# Recognition of a NUDIX domain by an antibody Fv

A lysine projects from a short helical segment of the NUDIX domain-containing protein of a Nanoarchaeota archaeon, in a site that also offers an aromatic patch and acidic side chains. Here an antibody Fv directed at that site is altered by substitution, and each mutant is compared with the reference, the best design so far. None of the structures or effects has been tested experimentally; all are model-based predictions.

Target sequence: MNELVKMKELAGCRIEKDGKTLLLHRIKHNYWELPGGKIDLGETPIQAAIRETKEETGCDVKIIEELKPIIYEFLGKTVKSHQFKARIINGEPRVTEPDVFDDIKYVDIKKEKDIAPNLKVKIK

Starting Fv: VH: EVQLVESGGGLVQPDGSLRLSCAVSGYPNINEMNLNWIRQTPGKGLEWVASVYSGDRKYYNPSVKGRITISRDGSKNTFYLQMNSLRAEDTAVYYCAKTPDDILLSFFDVWGQGTLVTVSS VL: DIQLTQSPSSLSASVGDRVTITCRASKSVFDPFFDGLNWYQQKPGRAPKLLIYAADNLYSGVPSRFSGSGSGTHFTLTISSLQPEDFATYYCQQDYSAPDTFGQGTKVEIK

Computed backbone of the complex, before any changes:
């Protein structure tokens, strides 16, 4: 019962170019994911998405549209993923945390099999 | 069931070279397998050495970078660790280990029994 | 590198005892989806054996007396009722960032 009210919440940015999405590749879990992460105490999902994108890619972004949150199960836990369409307004995407990520690029999500669970769920 | 068997350990001189082998059975295509070398010494305990993932992405512990390379030979179902410029601190039991096929999991679920490498002067 | 510190380094216990081992990480090991913290058992002369993955998930074939808990930087392995075959050394390991790192180990000995 209490586990349903302890839903994990994440926030991330969808930054698209020519039908492809900007993703980071995680070394240890061998998959591609959105720039994003955990929402800090006192932070809105939008604030978290912008902060994590800056921390992970070095880019400042402008939020264009809030997408419907994605709710899914992973390892027996419920996760709510807040996703925002965004545009880069400053910086060039780069790997800022090389111990965690080893690649960053625009990926065709429809062709890539090694993508995070919150990218496999259809959005609108 | 997947089984991993290491071989090629032994006594080697400082600055010497040694190639360890990990024979893999019970898996269809070793080139798609996530494989690792982990070593263990009384002084440093368990230490990750190197990993190869699907897509042939290879990662090395900075402590051994430049002296160690890993490779897979699908025709022989064998995963290799080539060690060069060996030092006393490389003395350890070397384990071959598997990471699950699941792209989100990278724990070590199957281990070999290990092979001892001793570097002595 | 993420350092993992286990506590205690060793302990003596009797069959039937509840045993608790802690692992503290120098940085959070929370992947956006789970905590990248695993627990292994090792007996002398043998390779480590996986017990718990992603902080609290019991690996297939592992007895239910083993459980894991914790998040972020603080993690616990619990053996609810120690059995003769559980006298071994236990290691935590993080798979959040490269290089993977292990705790220094906790030796559980017969009292």

Binder residues carry the prefix HC (heavy chain) or LC (light chain), and unprefixed residues belong to the target. Numbering is sequential along each chain and follows no antibody scheme.

## HC S106->N and LC F34->A

After HC S106->N and LC F34->A, the binder is predicted to gain affinity over the starting Fv. In CDR-H3, the serine only grazes K28 and H29, whereas the longer asparagine rests against K28 and hydrogen-bonds to its backbone. In CDR-L1, alanine gives up most of the phenylalanine's contact with H29, F74 and L75, while HC L105 now meets F74. The new hydrogen bond or the repacking could be responsible. This mutant becomes the reference.

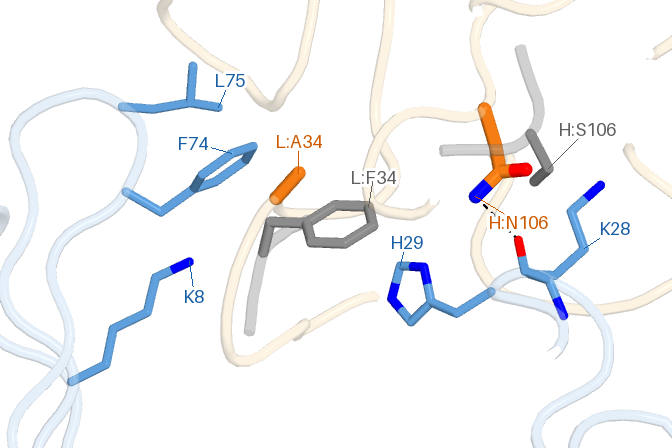
LC F34->A and HC S106->N, with old side chains in gray, new ones in orange, and target K8, K28, H29, F74 and L75 in blue. In every panel, a dashed line is a polar contact in that particular model; the text goes by what most predictions agree on, which may be fewer bonds.

## LC S97->R and LC D100->E

The thing to know about LC S97->R with LC D100->E is that the pair greatly weakens the modelled interaction. Both lie in CDR-L3. Arginine keeps the serine's contact with D99, adds a salt bridge to it and reaches V100. Glutamate retains the aspartate's charge but loses its salt bridge to K28, and the hydrogen bond from HC Y53 to K28 also goes. The longer acid may fit poorly here. Neither substitution is kept.

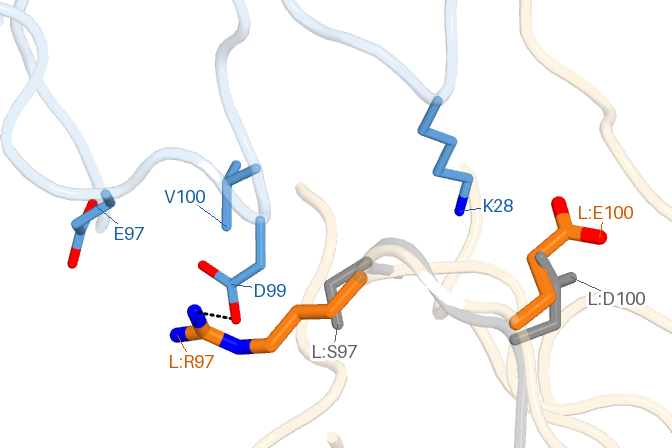
LC S97->R and LC D100->E with target K28, E97, D99 and V100.

## LC D100->G

For LC D100->G, the predicted binding verdict is favorable. Glycine forfeits the salt bridge to K28 and makes no lasting contact of its own. Elsewhere, LC D31 settles against K28, HC Y59 meets D102, and HC Y53 trades its hydrogen bond to K28 for contact with N30. Since LC D95 pairs with K28 in this mutant, another acid nearby may be superfluous, and removing it may let the loops settle. This is the new reference.

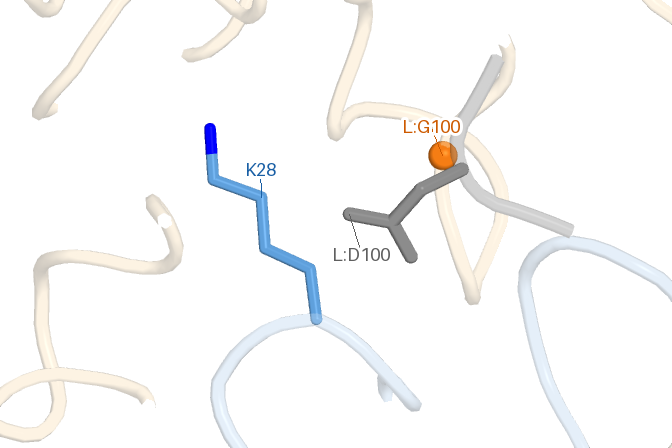
LC D100->G with target K28.

## HC Y53->I and LC D95->V

Within the binder, HC Y53->I and LC D95->V together sharply decrease the computed affinity. Isoleucine in CDR-H2 touches N30 as tyrosine does, although the neighboring HC S54 loses its backbone hydrogen bond to that residue. Valine in CDR-L3 scarcely reaches K28 and cannot replace the aspartate's salt bridge. Depriving the lysine of this partner is a plausible cost, though its share is unknown. The reference stands.

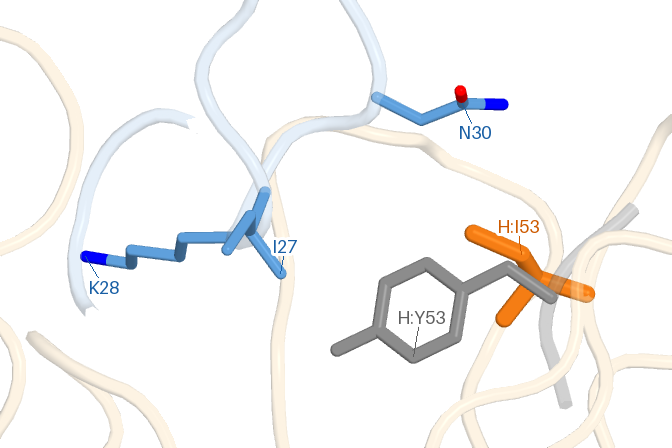
HC Y53->I with target I27, K28 and N30.

## LC A34->I and LC A98->E

Predicted affinity after LC A34->I and LC A98->E stands far below that of the reference. Isoleucine exchanges the alanine's backbone hydrogen bond to K28 for contact with F74, while LC F33 loses F74 and N118. Glutamate in CDR-L3 preserves the contact with I27 and the backbone pairing with D99, and adds a salt bridge to K28. That addition apparently cannot offset a disturbed CDR-L1, or carries a cost of its own. Both alanines stay.

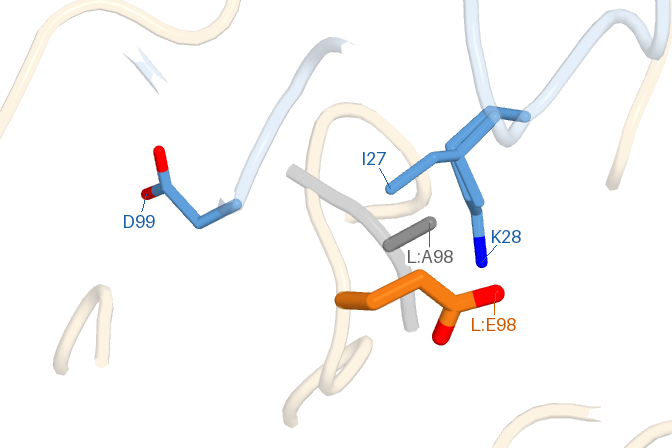
LC A98->E with target I27, K28 and D99.

## HC R57->N and HC L105->M

The binder with HC R57->N and HC L105->M is expected to bind less avidly than the reference. The CDR-H2 arginine lies along H25 and forms a salt bridge with D102; the shorter, neutral asparagine merely brushes N30. Methionine in CDR-H3 keeps the leucine's contact with F74 and adds L75. The lost charge pair seems the likelier cause, and the mutant is set aside.

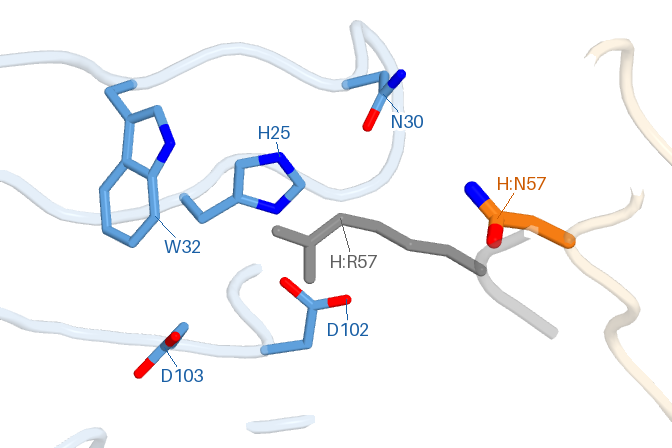
HC R57->N with target H25, N30, W32, D102 and D103.

## LC P32->E and LC Y53->P

After LC P32->E and LC Y53->P, the binder shows a large predicted loss in affinity. Glutamate in CDR-L1 still touches L10, but lacks the backbone hydrogen bond to K8 and brings its negative charge close to E33. In the framework, proline abandons the tyrosine's contact with L75. Charge repulsion, lost nonpolar contact and altered backbone geometry could all contribute. Neither substitution is retained.

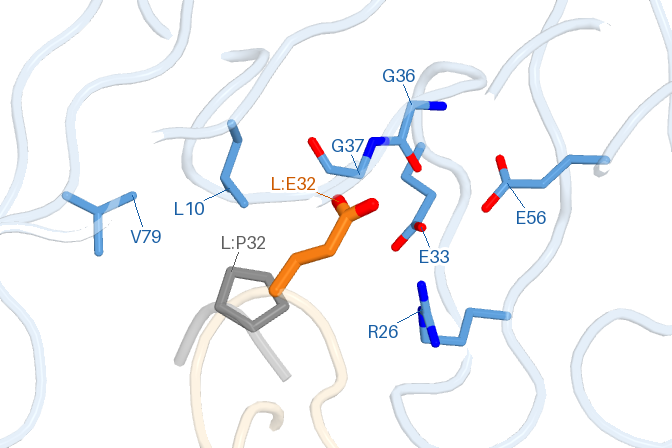
LC P32->E with target residues including L10, R26, E33 and V79.

## HC R57->T and LC D95->Y

The point about HC R57->T with LC D95->Y is that the pair severely weakens the predicted interaction. Threonine loses the arginine's hold on H25 and D102 and only skims N30. Tyrosine, despite its size, makes only glancing contact with K28, where aspartate forms a salt bridge. Together with the earlier mutants at these positions, this suggests that complementary charge matters, although neither position is varied alone. The reference is unchanged.

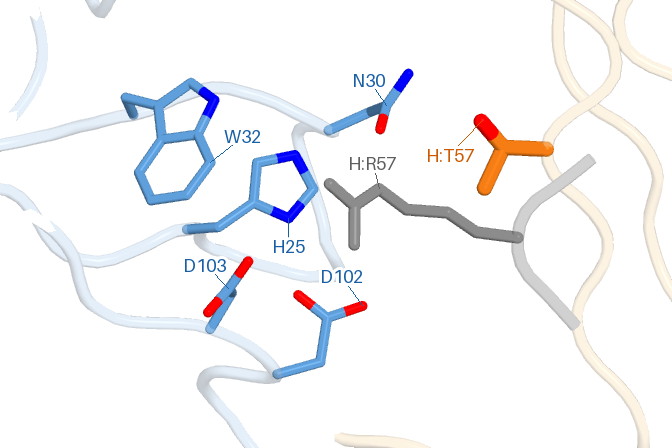
HC R57->T with target H25, N30, W32, D102 and D103.

## HC L104->T and LC F30->V

For HC L104->T with LC F30->V, the computed binding verdict is strongly unfavorable. The CDR-H3 leucine spans Y72, F74 and P117; threonine keeps only F74, though it gains a backbone hydrogen bond to H29. The CDR-L1 phenylalanine covers K8, L10 and K38, whereas valine hardly reaches K38. Both smaller side chains probably leave nonpolar surface uncovered, and neither is adopted.

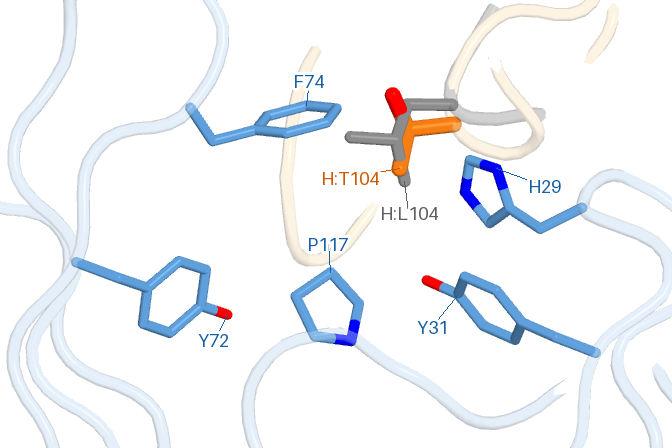
HC L104->T with target H29, Y31, Y72, F74 and P117.

## HC I103->P and LC F30->W

Within the binder, HC I103->P and LC F30->W increase the predicted affinity. Proline in CDR-H3 preserves the backbone hydrogen bond to H29 but sheds the isoleucine's packing against H29 and Y31, while HC L104 picks up Y31. Tryptophan lies against K8 and K38, without the phenylalanine's contact with L10. The contacts alone do not explain the gain. Proline may stiffen the loop, and the broad indole may suit the lysine side chains. The pair enters the reference.

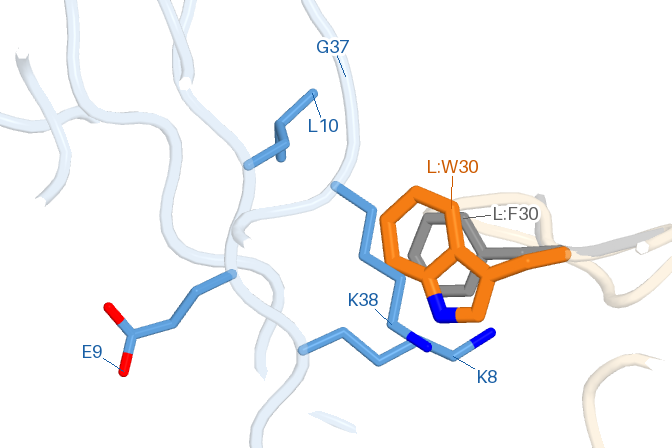
LC F30->W with target K8, E9, L10, G37 and K38.

## HC N106->G and LC Y96->H

Modelled affinity after HC N106->G and LC Y96->H stands below that of the reference. Glycine has no side chain with which to hydrogen-bond to the K28 backbone. In CDR-L3, histidine replaces the tyrosine's firm contact with V100 by faint ones with R26, K28 and V100. Either loss could account for the result, and both substitutions are dropped.

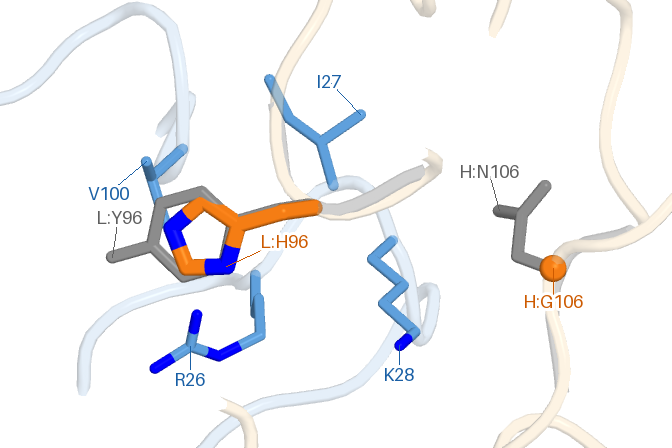
LC Y96->H and HC N106->G with target R26, I27, K28 and V100.

## HC Y53->T and LC W30->Q

The binder with HC Y53->T and LC W30->Q is expected to bind much less avidly than the reference. Threonine still touches N30, but HC S54 loses its backbone hydrogen bond there, as in the mutant carrying HC Y53->I. Glutamine hydrogen-bonds to K38 yet gives up the tryptophan's contact with K8. Smaller polar groups seem poor replacements for one or both rings. The reference holds.

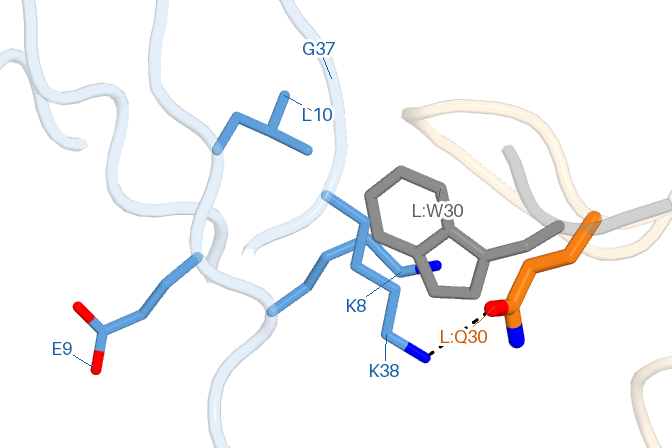
LC W30->Q with target K8, E9, L10, G37 and K38.

## LC W30->D and LC A98->N

After LC W30->D and LC A98->N, the binder is predicted to lose affinity relative to the reference. Aspartate forms a salt bridge with K38 in place of the indole's packing against K8 and K38. Asparagine maintains the backbone pairing with D99 but loses I27, and the salt bridge between LC D56 and K77 also disappears. The new charge pair apparently does not repay these losses, so the mutant is not kept.

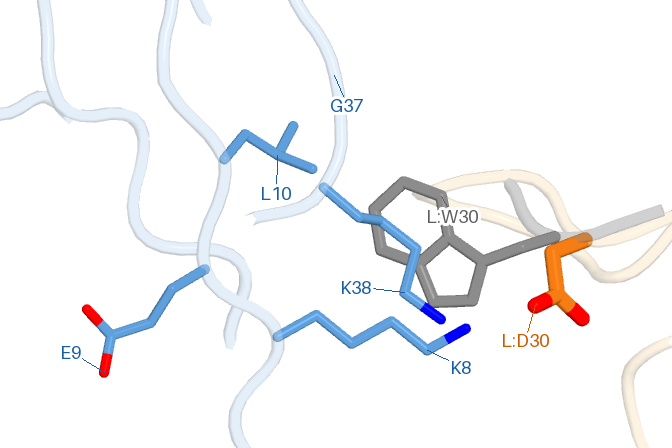
LC W30->D with target K8, E9, L10, G37 and K38.

## LC D56->E

The thing to know about LC D56->E is that it leaves the predicted interaction about as strong as before. Either acid at this CDR-L2 position forms a salt bridge with K77, whose flexible side chain presumably accommodates the extra methylene. The reference keeps its aspartate.

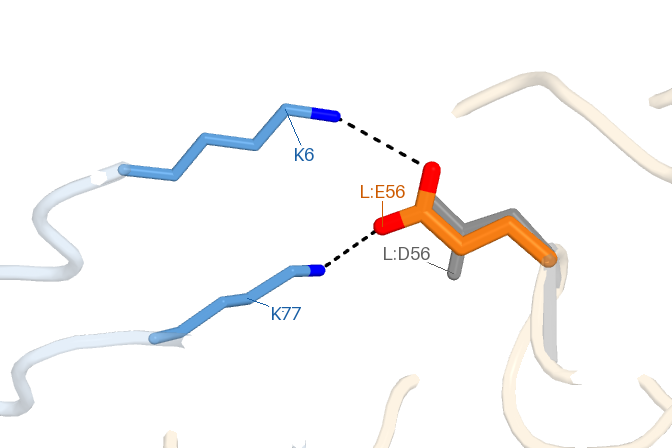
LC D56->E with target K6 and K77.

## HC Y59->W

For HC Y59->W, the modelled binding verdict is unfavorable. The CDR-H2 tyrosine sits against I27 and D102 and hydrogen-bonds to the latter, whereas tryptophan finds no stable contact. Because the substitution is made alone, the loss can be assigned to it. The site probably suits both the size of the phenol ring and its hydroxyl. Tyrosine stays.

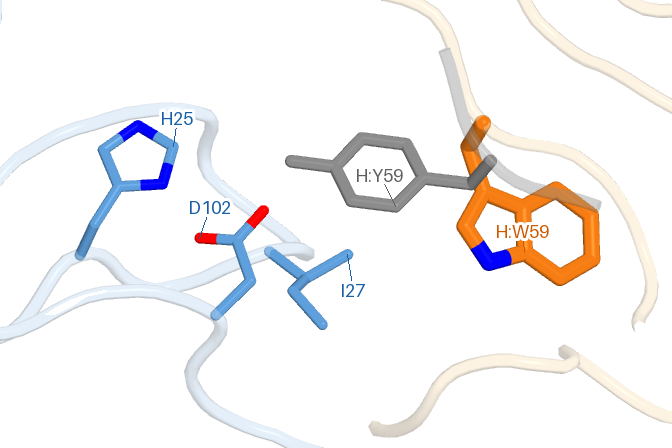
HC Y59->W with target H25, I27 and D102.

## The resulting Fv

The best design carries HC I103->P, HC S106->N, LC F30->W, LC F34->A and LC D100->G. It is predicted to bind far better than the starting Fv, and its interface is modelled with confidence.

Final Fv: VH: EVQLVESGGGLVQPDGSLRLSCAVSGYPNINEMNLNWIRQTPGKGLEWVASVYSGDRKYYNPSVKGRITISRDGSKNTFYLQMNSLRAEDTAVYYCAKTPDDPLLNFFDVWGQGTLVTVSS VL: DIQLTQSPSSLSASVGDRVTITCRASKSVWDPFADGLNWYQQKPGRAPKLLIYAADNLYSGVPSRFSGSGSGTHFTLTISSLQPEDFATYYCQQDYSAPGTFGQGTKVEIK

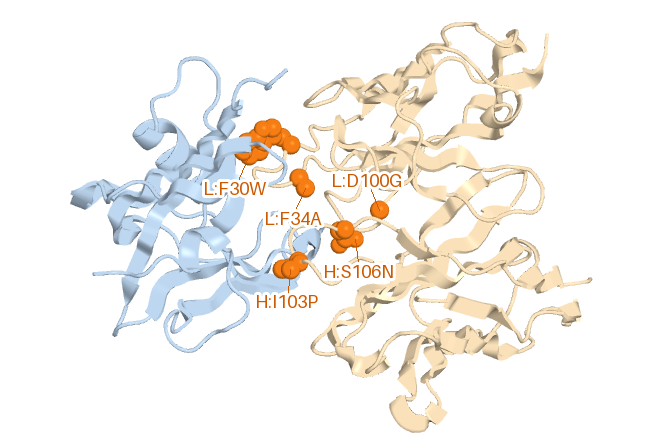
The whole final complex, with the target in pale blue, the binder in pale orange and the side chains that differ from the start as orange spheres.

## What the target asks of a binder

The predictions favor generous nonpolar coverage: HC L104 and LC F33 over Y72, F74 and P117, and a large aromatic residue at LC 30 against K8 and K38. Around K28 and H29, they favor an aspartate at LC 95 for the lysine's charge, an asparagine at HC 106 for its backbone, and a backbone hydrogen bond from HC 103, which proline preserves. On the acidic side, D102 is best served by the long, cationic HC R57 and the phenol of HC Y59, while LC Y96 covers V100 and LC A98 pairs with the D99 backbone. Either acid at LC 56 suits K77.

The evidence is most direct for glycine at LC 100, tyrosine at HC 59 and the tolerance at LC 56; the other preferences are inferred from paired substitutions or modelled contacts. With that limit, the predictions argue against enlarging the alanines at LC 34 and LC 98, shrinking HC Y53 or the nonpolar anchors, and placing an acid near E33. They also give no support to adding a salt bridge at the expense of existing fit.